# Designing a minibinder for a DUF2007 protein

The target is a DUF2007 domain-containing protein from Alcaligenaceae.

Target sequence: MIPIYSPRSESEAAVIISLMQAYGIAFLMQGAAFSSIYPGPVSNSLNAQTLMVDKDHVQLATQLIQPFIDG

Starting binder: MPLTLEEFLKKISDMVPPEAREVVREALKAYLDGGISKDLLRRTLFNAIRIMLKVVYGLSEEEIKEKFKKLWKEIEEWIKELQ

The predicted pose of the binder on its target:
Amino acid sequence: MIPIYSPRSESEAAVIISLMQAYGIAFLMQGAAFSSIYPGPVSNSLNAQTLMVDKDHVQLATQLIQPFIDG
Amino acid sequence: MPLTLEEFLKKISDMVPPEAREVVREALKAYLDGGISKDLLRRTLFNAIRIMLKVVYGLSEEEIKEKFKKLWKEIEEWIKELQ
Repeated sequence: MIPIYSPRSESEAAVIISLMQAYGIAFLMQGAAFSSIYPGPVSNSLNAQTLMVDKDHVQLATQLIQPFIDG
Repeated sequence: MPLTLEEFLKKISDMVPPEAREVVREALKAYLDGGISKDLLRRTLFNAIRIMLKVVYGLSEEEIKEKFKKLWKEIEEWIKELQ
């Protein structure tokens, strides 16, 4: 699994998950469980997820999420 | 009148590949919830549908240019009507 992007919010993560699923890309959103552990004064970095994809899909997955990377 | 999620999905479902319908639903939900901008919604849908025609349906660059251009102009008009 190769890290390719860290969604900036839960909303971005949800859309990206739907993209991976629509194209049958093997993925993992690493760190999803930890994003809910630190509420409170560290709110400026609430989303700690990283999209991990199978090495054979890195090019396709990157193309699909390019709008999120470009911001 | 601005379109609701269900009205937009009903109108767009015949225009997009079936495999893209859940992407459209999730992206619209994210936009209506205020989690992504209309510009990001537009760029995400454009990108996902174009790639799907190429990768899943095997269309040539020439076929995509002709067919997707007409389709996308309709989709873009519907996006402009979103709340």

All structures and binding outcomes here are computed predictions, with no laboratory measurements behind them.

## 1. I to Y at position 51

Replacing I with Y at position 51, in binder helix 3, is expected to reduce affinity. Both side chains rest against target Y23, Q63 and L64, so the contacts alone do not explain the loss. The larger ring may fit less comfortably. The starting design remains the parent, from which the next mutant is made.

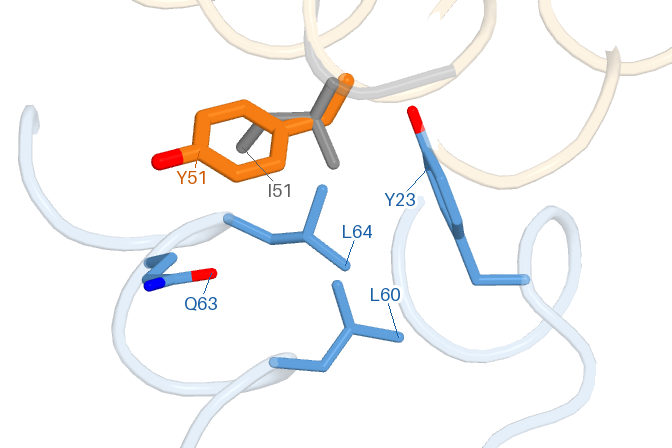
I to Y at position 51, with the old side chain in gray, the new one in orange, and target Y23, L60, Q63 and L64 in blue. The close-ups each come from a single predicted structure, whose polar contacts are dashed; the text goes by what most predictions agree on, which may be fewer bonds.

## 2. N to T at position 47

N to T at position 47, in helix 3, leaves predicted affinity about the same. Asparagine hydrogen-bonds to the backbone of target Q63 and L64 and touches P67. Threonine gives up those bonds but lies against L64 and P67, which perhaps compensates. The parent keeps N47.

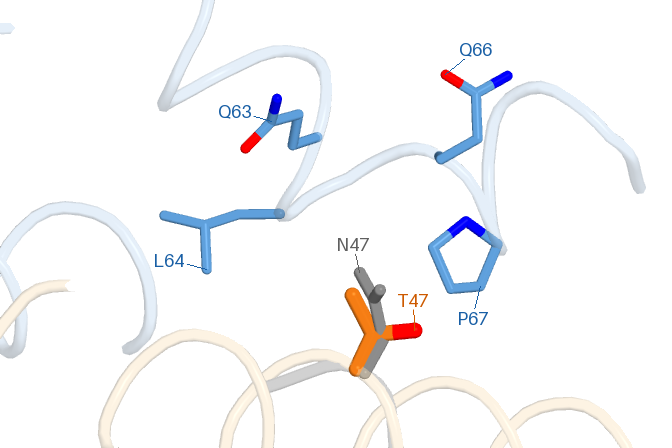
N to T at position 47, with target Q63, L64, Q66 and P67.

## 3. V to Y at position 56

With V to Y at position 56, the mutant roughly matches the parent in silico. This helix 3 residue still touches target Y23 and now hydrogen-bonds to the backbone of A22 and Y23. Such bonds may merely replace bonds to water. The replacement is not kept.

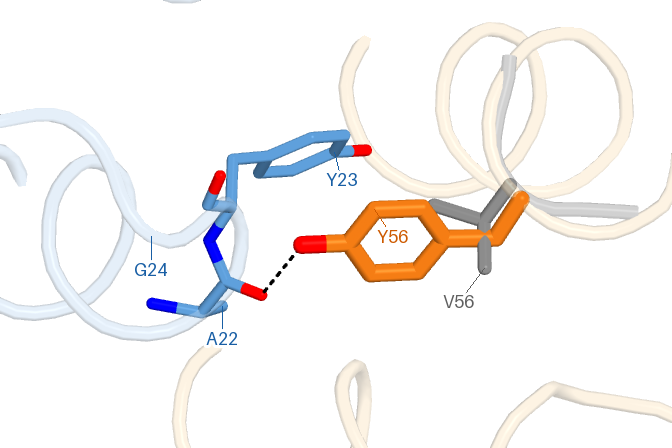
V to Y at position 56, beside target A22, Y23 and G24.

## 4. Positions 23, 27 and 48

Combining V to H at position 23, A to L at position 27 and A to V at position 48 gives a far poorer predicted binder. In helix 2, binder H23 adds target A22 to valine's contacts with S18 and L19, while L27 presses on target V15, which alanine only grazes. In helix 3, V48 keeps its backbone hydrogen bond to target Y23 and reaches L19. The extra bulk may crowd the interface, though no single replacement can be blamed. All are dropped.

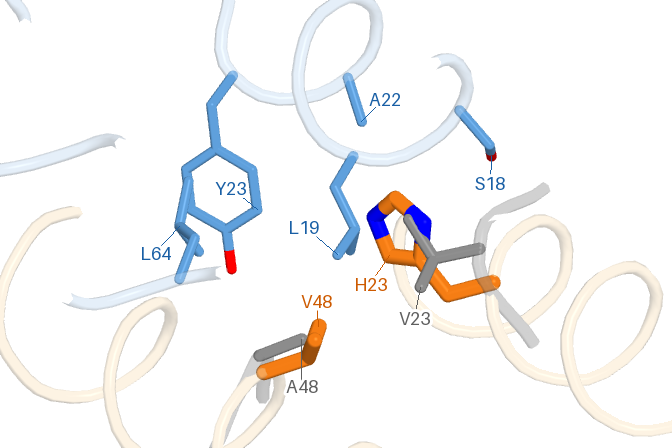
V to H at position 23 and A to V at position 48, with target S18, L19, A22, Y23 and L64.

## 5. Positions 23, 26 and 36

This mutant carries V to L at position 23, E to Y at position 26 and I to Y at position 36, and is predicted to bind much more weakly. In the parent, V23 touches target S18 and L19, E26 touches target S18, and loop residue I36 just brushes target E12. The mutant cannot be placed reliably on the target, so the cause stays open and the parent stands.

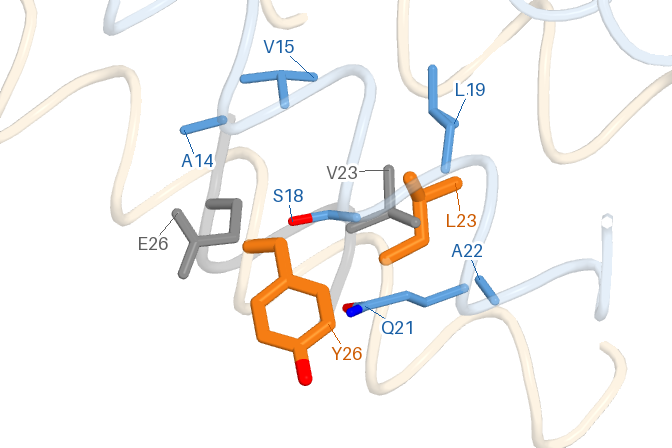
E to Y at position 26 and V to L at position 23, near target V15, S18, L19 and A22.

## 6. Positions 14, 20 and 26

Together, D to G at position 14, A to L at position 20 and E to Q at position 26 are expected to enhance affinity. Position 14, in helix 1, has no lasting target contact either way. In helix 2, L20 reaches target Y23 where alanine has no steady partner, and Q26 adds target V15 to the contact with S18. Leucine suits an aromatic ring, and a neutral amide may sit beside valine more easily than a charge does, but the credit cannot be divided. This mutant becomes the parent, with all three replacements.

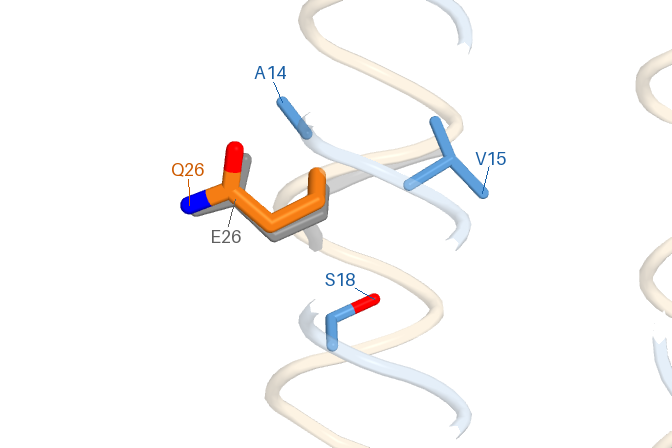
E to Q at position 26, with target A14, V15 and S18.

## 7. Positions 20, 27 and 56

L to Y at position 20, A to E at position 27 and V to A at position 56 are jointly expected to hurt badly. The parent's L20 and V56 both touch target Y23, and its A27 now rests on target V15. No dependable binding mode emerges for the mutant. Disturbed packing around Y23 and a charge beside nonpolar V15 are both plausible causes. None of the replacements is kept.

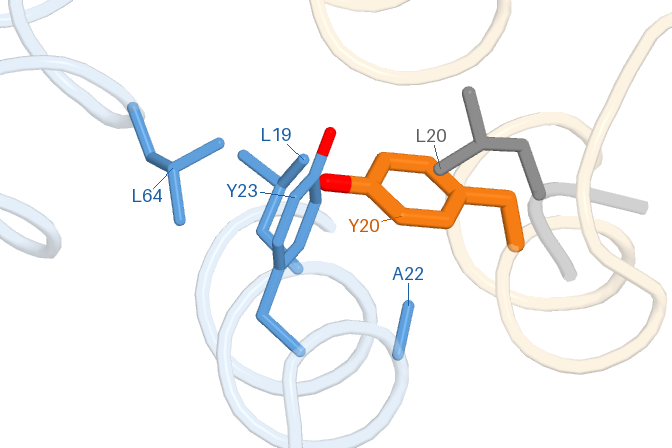
L to Y at position 20, overlaid on the parent's pose, with target L19, A22, Y23 and L64.

## 8. L to E at position 40

The mutant with L to E at position 40 underperforms in silico. Leucine, in helix 3, covers target P67 and F68. Glutamate loses this hydrophobic packing and sits near target E12, where like charges probably repel. Binder R43 also loses its hydrogen bond to the backbone of target G71, and a new contact between binder A30 and target S11 apparently cannot compensate. L40 stays.

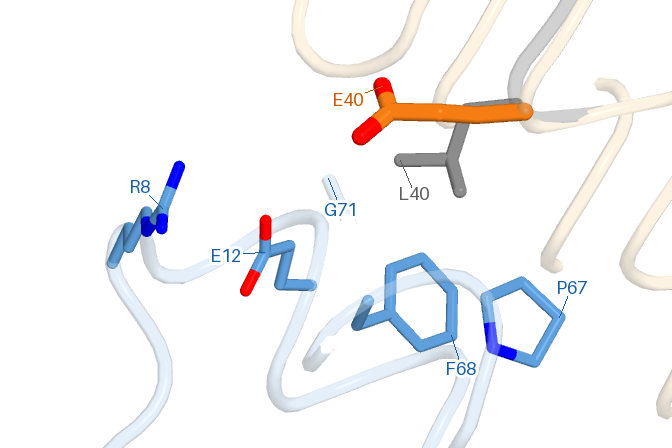
L to E at position 40, among target R8, E12, P67, F68 and G71.

## 9. A to W at position 48

A to W at position 48 is expected to reduce affinity sharply. Alanine contributes a backbone hydrogen bond to target Y23. Tryptophan retains it, touches target V15, L19, L64 and F68, and bonds to the L64 backbone, while binder T44 gains target P67. However, binder A27 loses target V15, and target Y23 loses both its bond from binder M52 and its packing with binder V56. The large ring probably wedges the surfaces out of register, and the mutant is discarded.

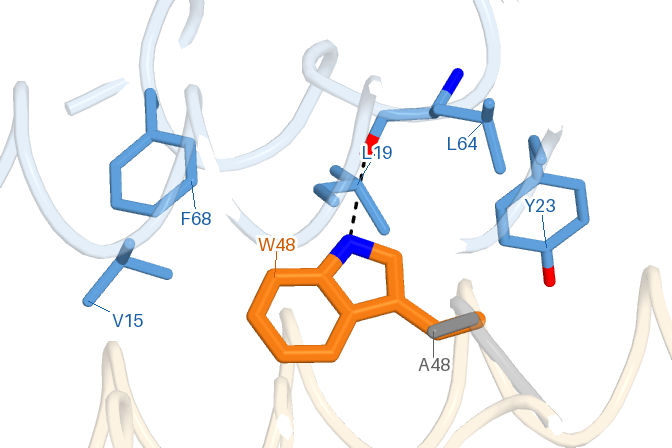
A to W at position 48, with target V15, L19, Y23, L64 and F68.

## 10. V to T at position 23

Predicted binding hardly changes with V to T at position 23. Valine rests on target S18 and L19. The similarly shaped threonine keeps L19 and hydrogen-bonds to the side chain and backbone of S18. Meanwhile binder L20 loses touch with target Y23, so gain and loss may cancel. The parent retains V23.

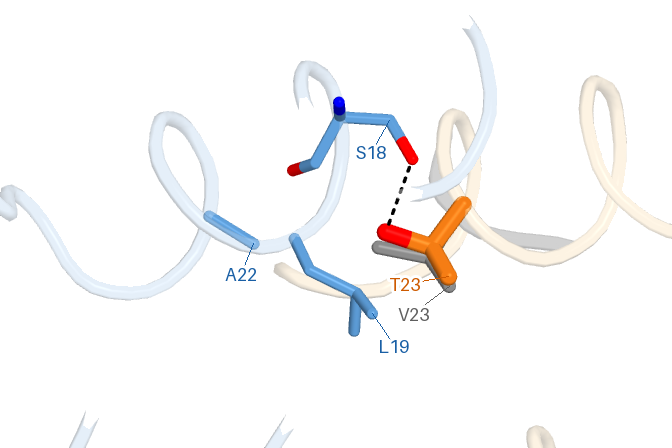
V to T at position 23, beside target S18, L19 and A22.

## 11. Positions 20, 46 and 52

The mutant with L to A at position 20, F to Y at position 46 and M to A at position 52 is a poorer predicted binder. Shortening residue 20 removes its contact with target Y23. In helix 3, position 46 has no steady target partner before or after, and A52 retains methionine's packing and backbone bond with Y23. Thinner coverage of that ring is a likely cause, although no replacement is tested alone. The parent is unchanged.

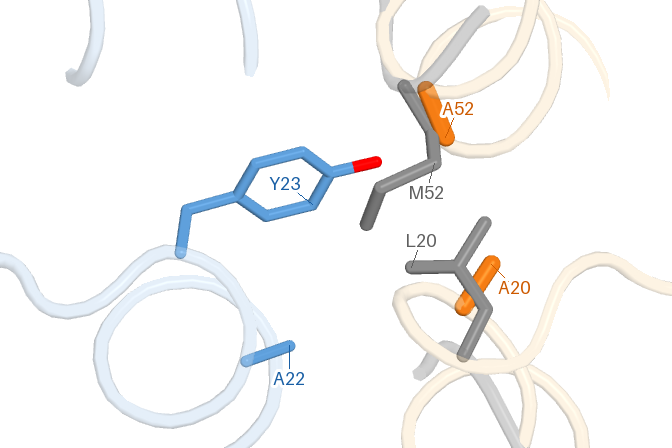
M to A at position 52 and L to A at position 20, with target A22 and Y23.

## 12. T to V at position 44

T to V at position 44, in helix 3, is expected neither to help nor to hurt appreciably. Threonine touches target F68, and valine touches both P67 and F68. The hydroxyl therefore seems dispensable against this nonpolar patch. T44 stays.

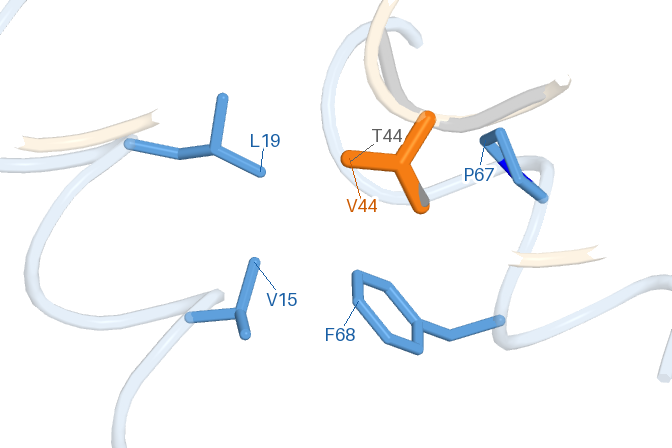
T to V at position 44, near target V15, L19, P67 and F68.

## 13. A to Y at position 27

With A to Y at position 27, the mutant is predicted to bind more weakly. Alanine touches target V15, whereas tyrosine extends to L19 and F68 as well. Binder T44 gains target P67, but binder V56 loses target Y23. As in mutant 9, a bulky residue seems to shift the binder at a cost elsewhere. The parent keeps A27.

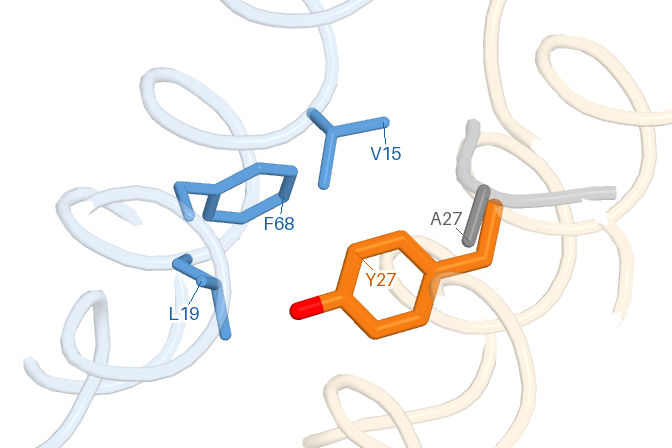
A to Y at position 27, with target V15, L19 and F68.

## 14. A to V at position 48

On its own, A to V at position 48 is expected to hurt. Valine preserves the backbone bond to target Y23 and adds packing with L19 and Y23, but binder A27 comes away from target V15. Even this modest increase in size appears to exceed the available room, and it is not adopted.

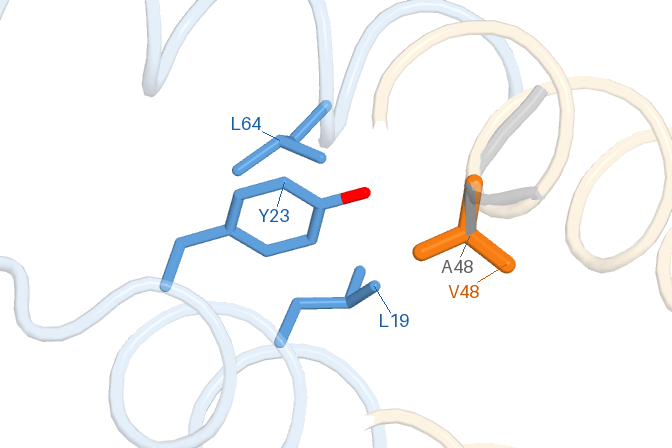
A to V at position 48, beside target L19, Y23 and L64.

## 15. L to E at position 20

L to E at position 20 yields a far poorer predicted binder. Leucine lies against target Y23, whereas the mutant's placement is too uncertain to assign contacts. Since the starting design forms a modelled interface with only alanine here, the charge is probably more damaging than the lost packing alone. L20 is retained.

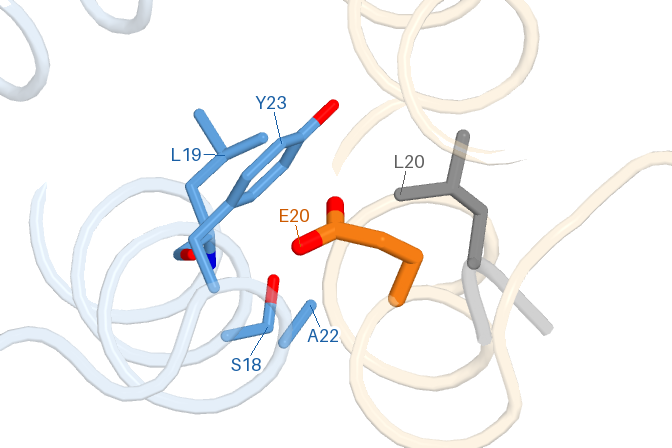
L to E at position 20, overlaid on the parent's pose, with target S18, L19, A22 and Y23.

## 16. M to R at position 52

With M to R at position 52, the mutant is predicted to bind more tightly. Like methionine, arginine lies against target Y23 and bonds to it through the binder backbone. Elsewhere, binder A30 gains target S11, and binder V56 loses target Y23. These contacts do not clearly explain the gain, though arginine's positive charge may interact favorably with the aromatic ring. This mutant becomes the parent.

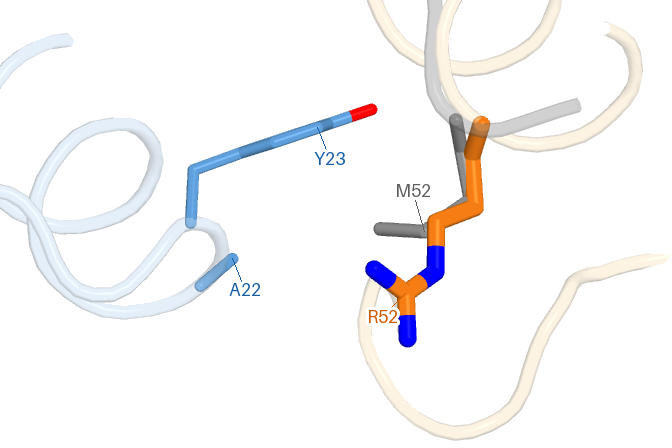
M to R at position 52, with target A22 and Y23.

## 17. A to I at position 48

The mutant with A to I at position 48 underperforms the new parent in silico. Isoleucine keeps the backbone bond to target Y23 and adds contact with L19. No lost contact accounts for the result, but valine and tryptophan also fare worse than alanine, suggesting a tight space. A48 stays.

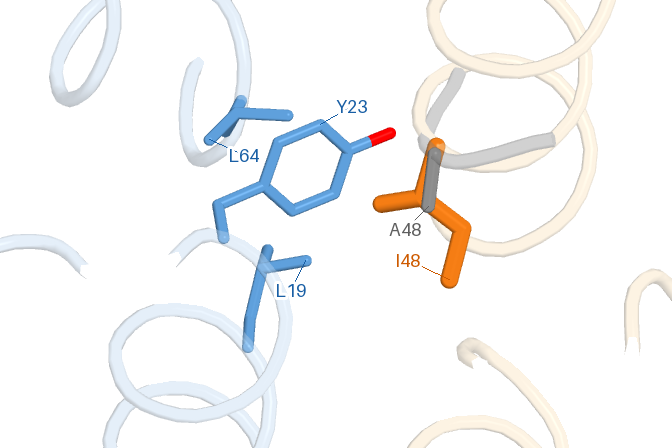
A to I at position 48, near target L19, Y23 and L64.

## 18. T to D at position 44

T to D at position 44 is expected to reduce affinity greatly. Threonine sits against target F68, while the mutant has no trustworthy bound arrangement. Because valine is tolerated here, the likely problem is the cost of burying a carboxylate against a hydrophobic surface. The replacement is dropped.

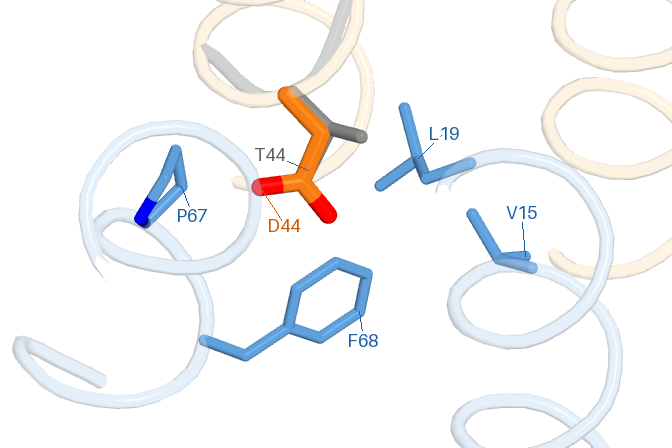
T to D at position 44, overlaid on the parent's pose, with target V15, L19, P67 and F68.

## The resulting design and what the target favors

The best design overall is mutant 16, a far better predicted binder than the start, with a confidently modelled interface. It carries D to G at position 14, A to L at position 20, E to Q at position 26 and M to R at position 52.

Final binder: MPLTLEEFLKKISGMVPPELREVVRQALKAYLDGGISKDLLRRTLFNAIRIRLKVVYGLSEEEIKEKFKKLWKEIEEWIKELQ

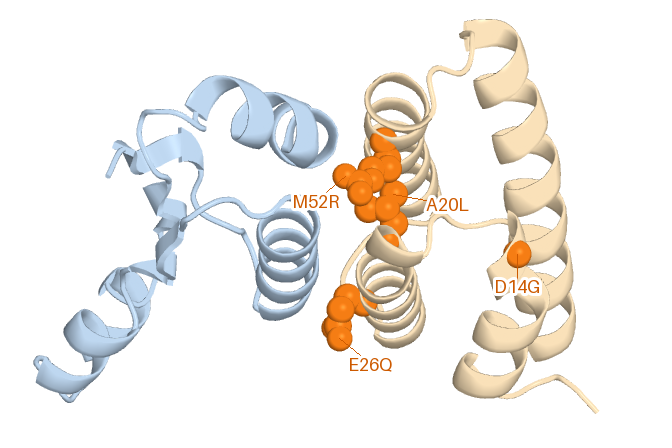
The final complex, with the target in pale blue, the binder in pale orange, and side chains that differ from the start as orange spheres.

The predictions favor a binder whose helices 2 and 3 surround target Y23, using aliphatic side chains at positions 20 and 51, arginine at 52, and backbone hydrogen bonds from 48 and 52. Target P67 and F68 suit a hydrophobic residue at binder position 40, with compact, uncharged threonine or valine at 44. Binder R43 and N47 bond to the target backbone, although threonine does about as well at 47. Along target S11, V15, S18 and L19, the binder presents A30, Q26 and either valine or threonine at 23.

The predictions disfavor acidic residues at binder positions 20, 40 and 44, tyrosine at 27 or 51, and every enlargement tried at 48. They favor keeping alanine at 27 and 48, where a close fit appears to matter more than added contacts.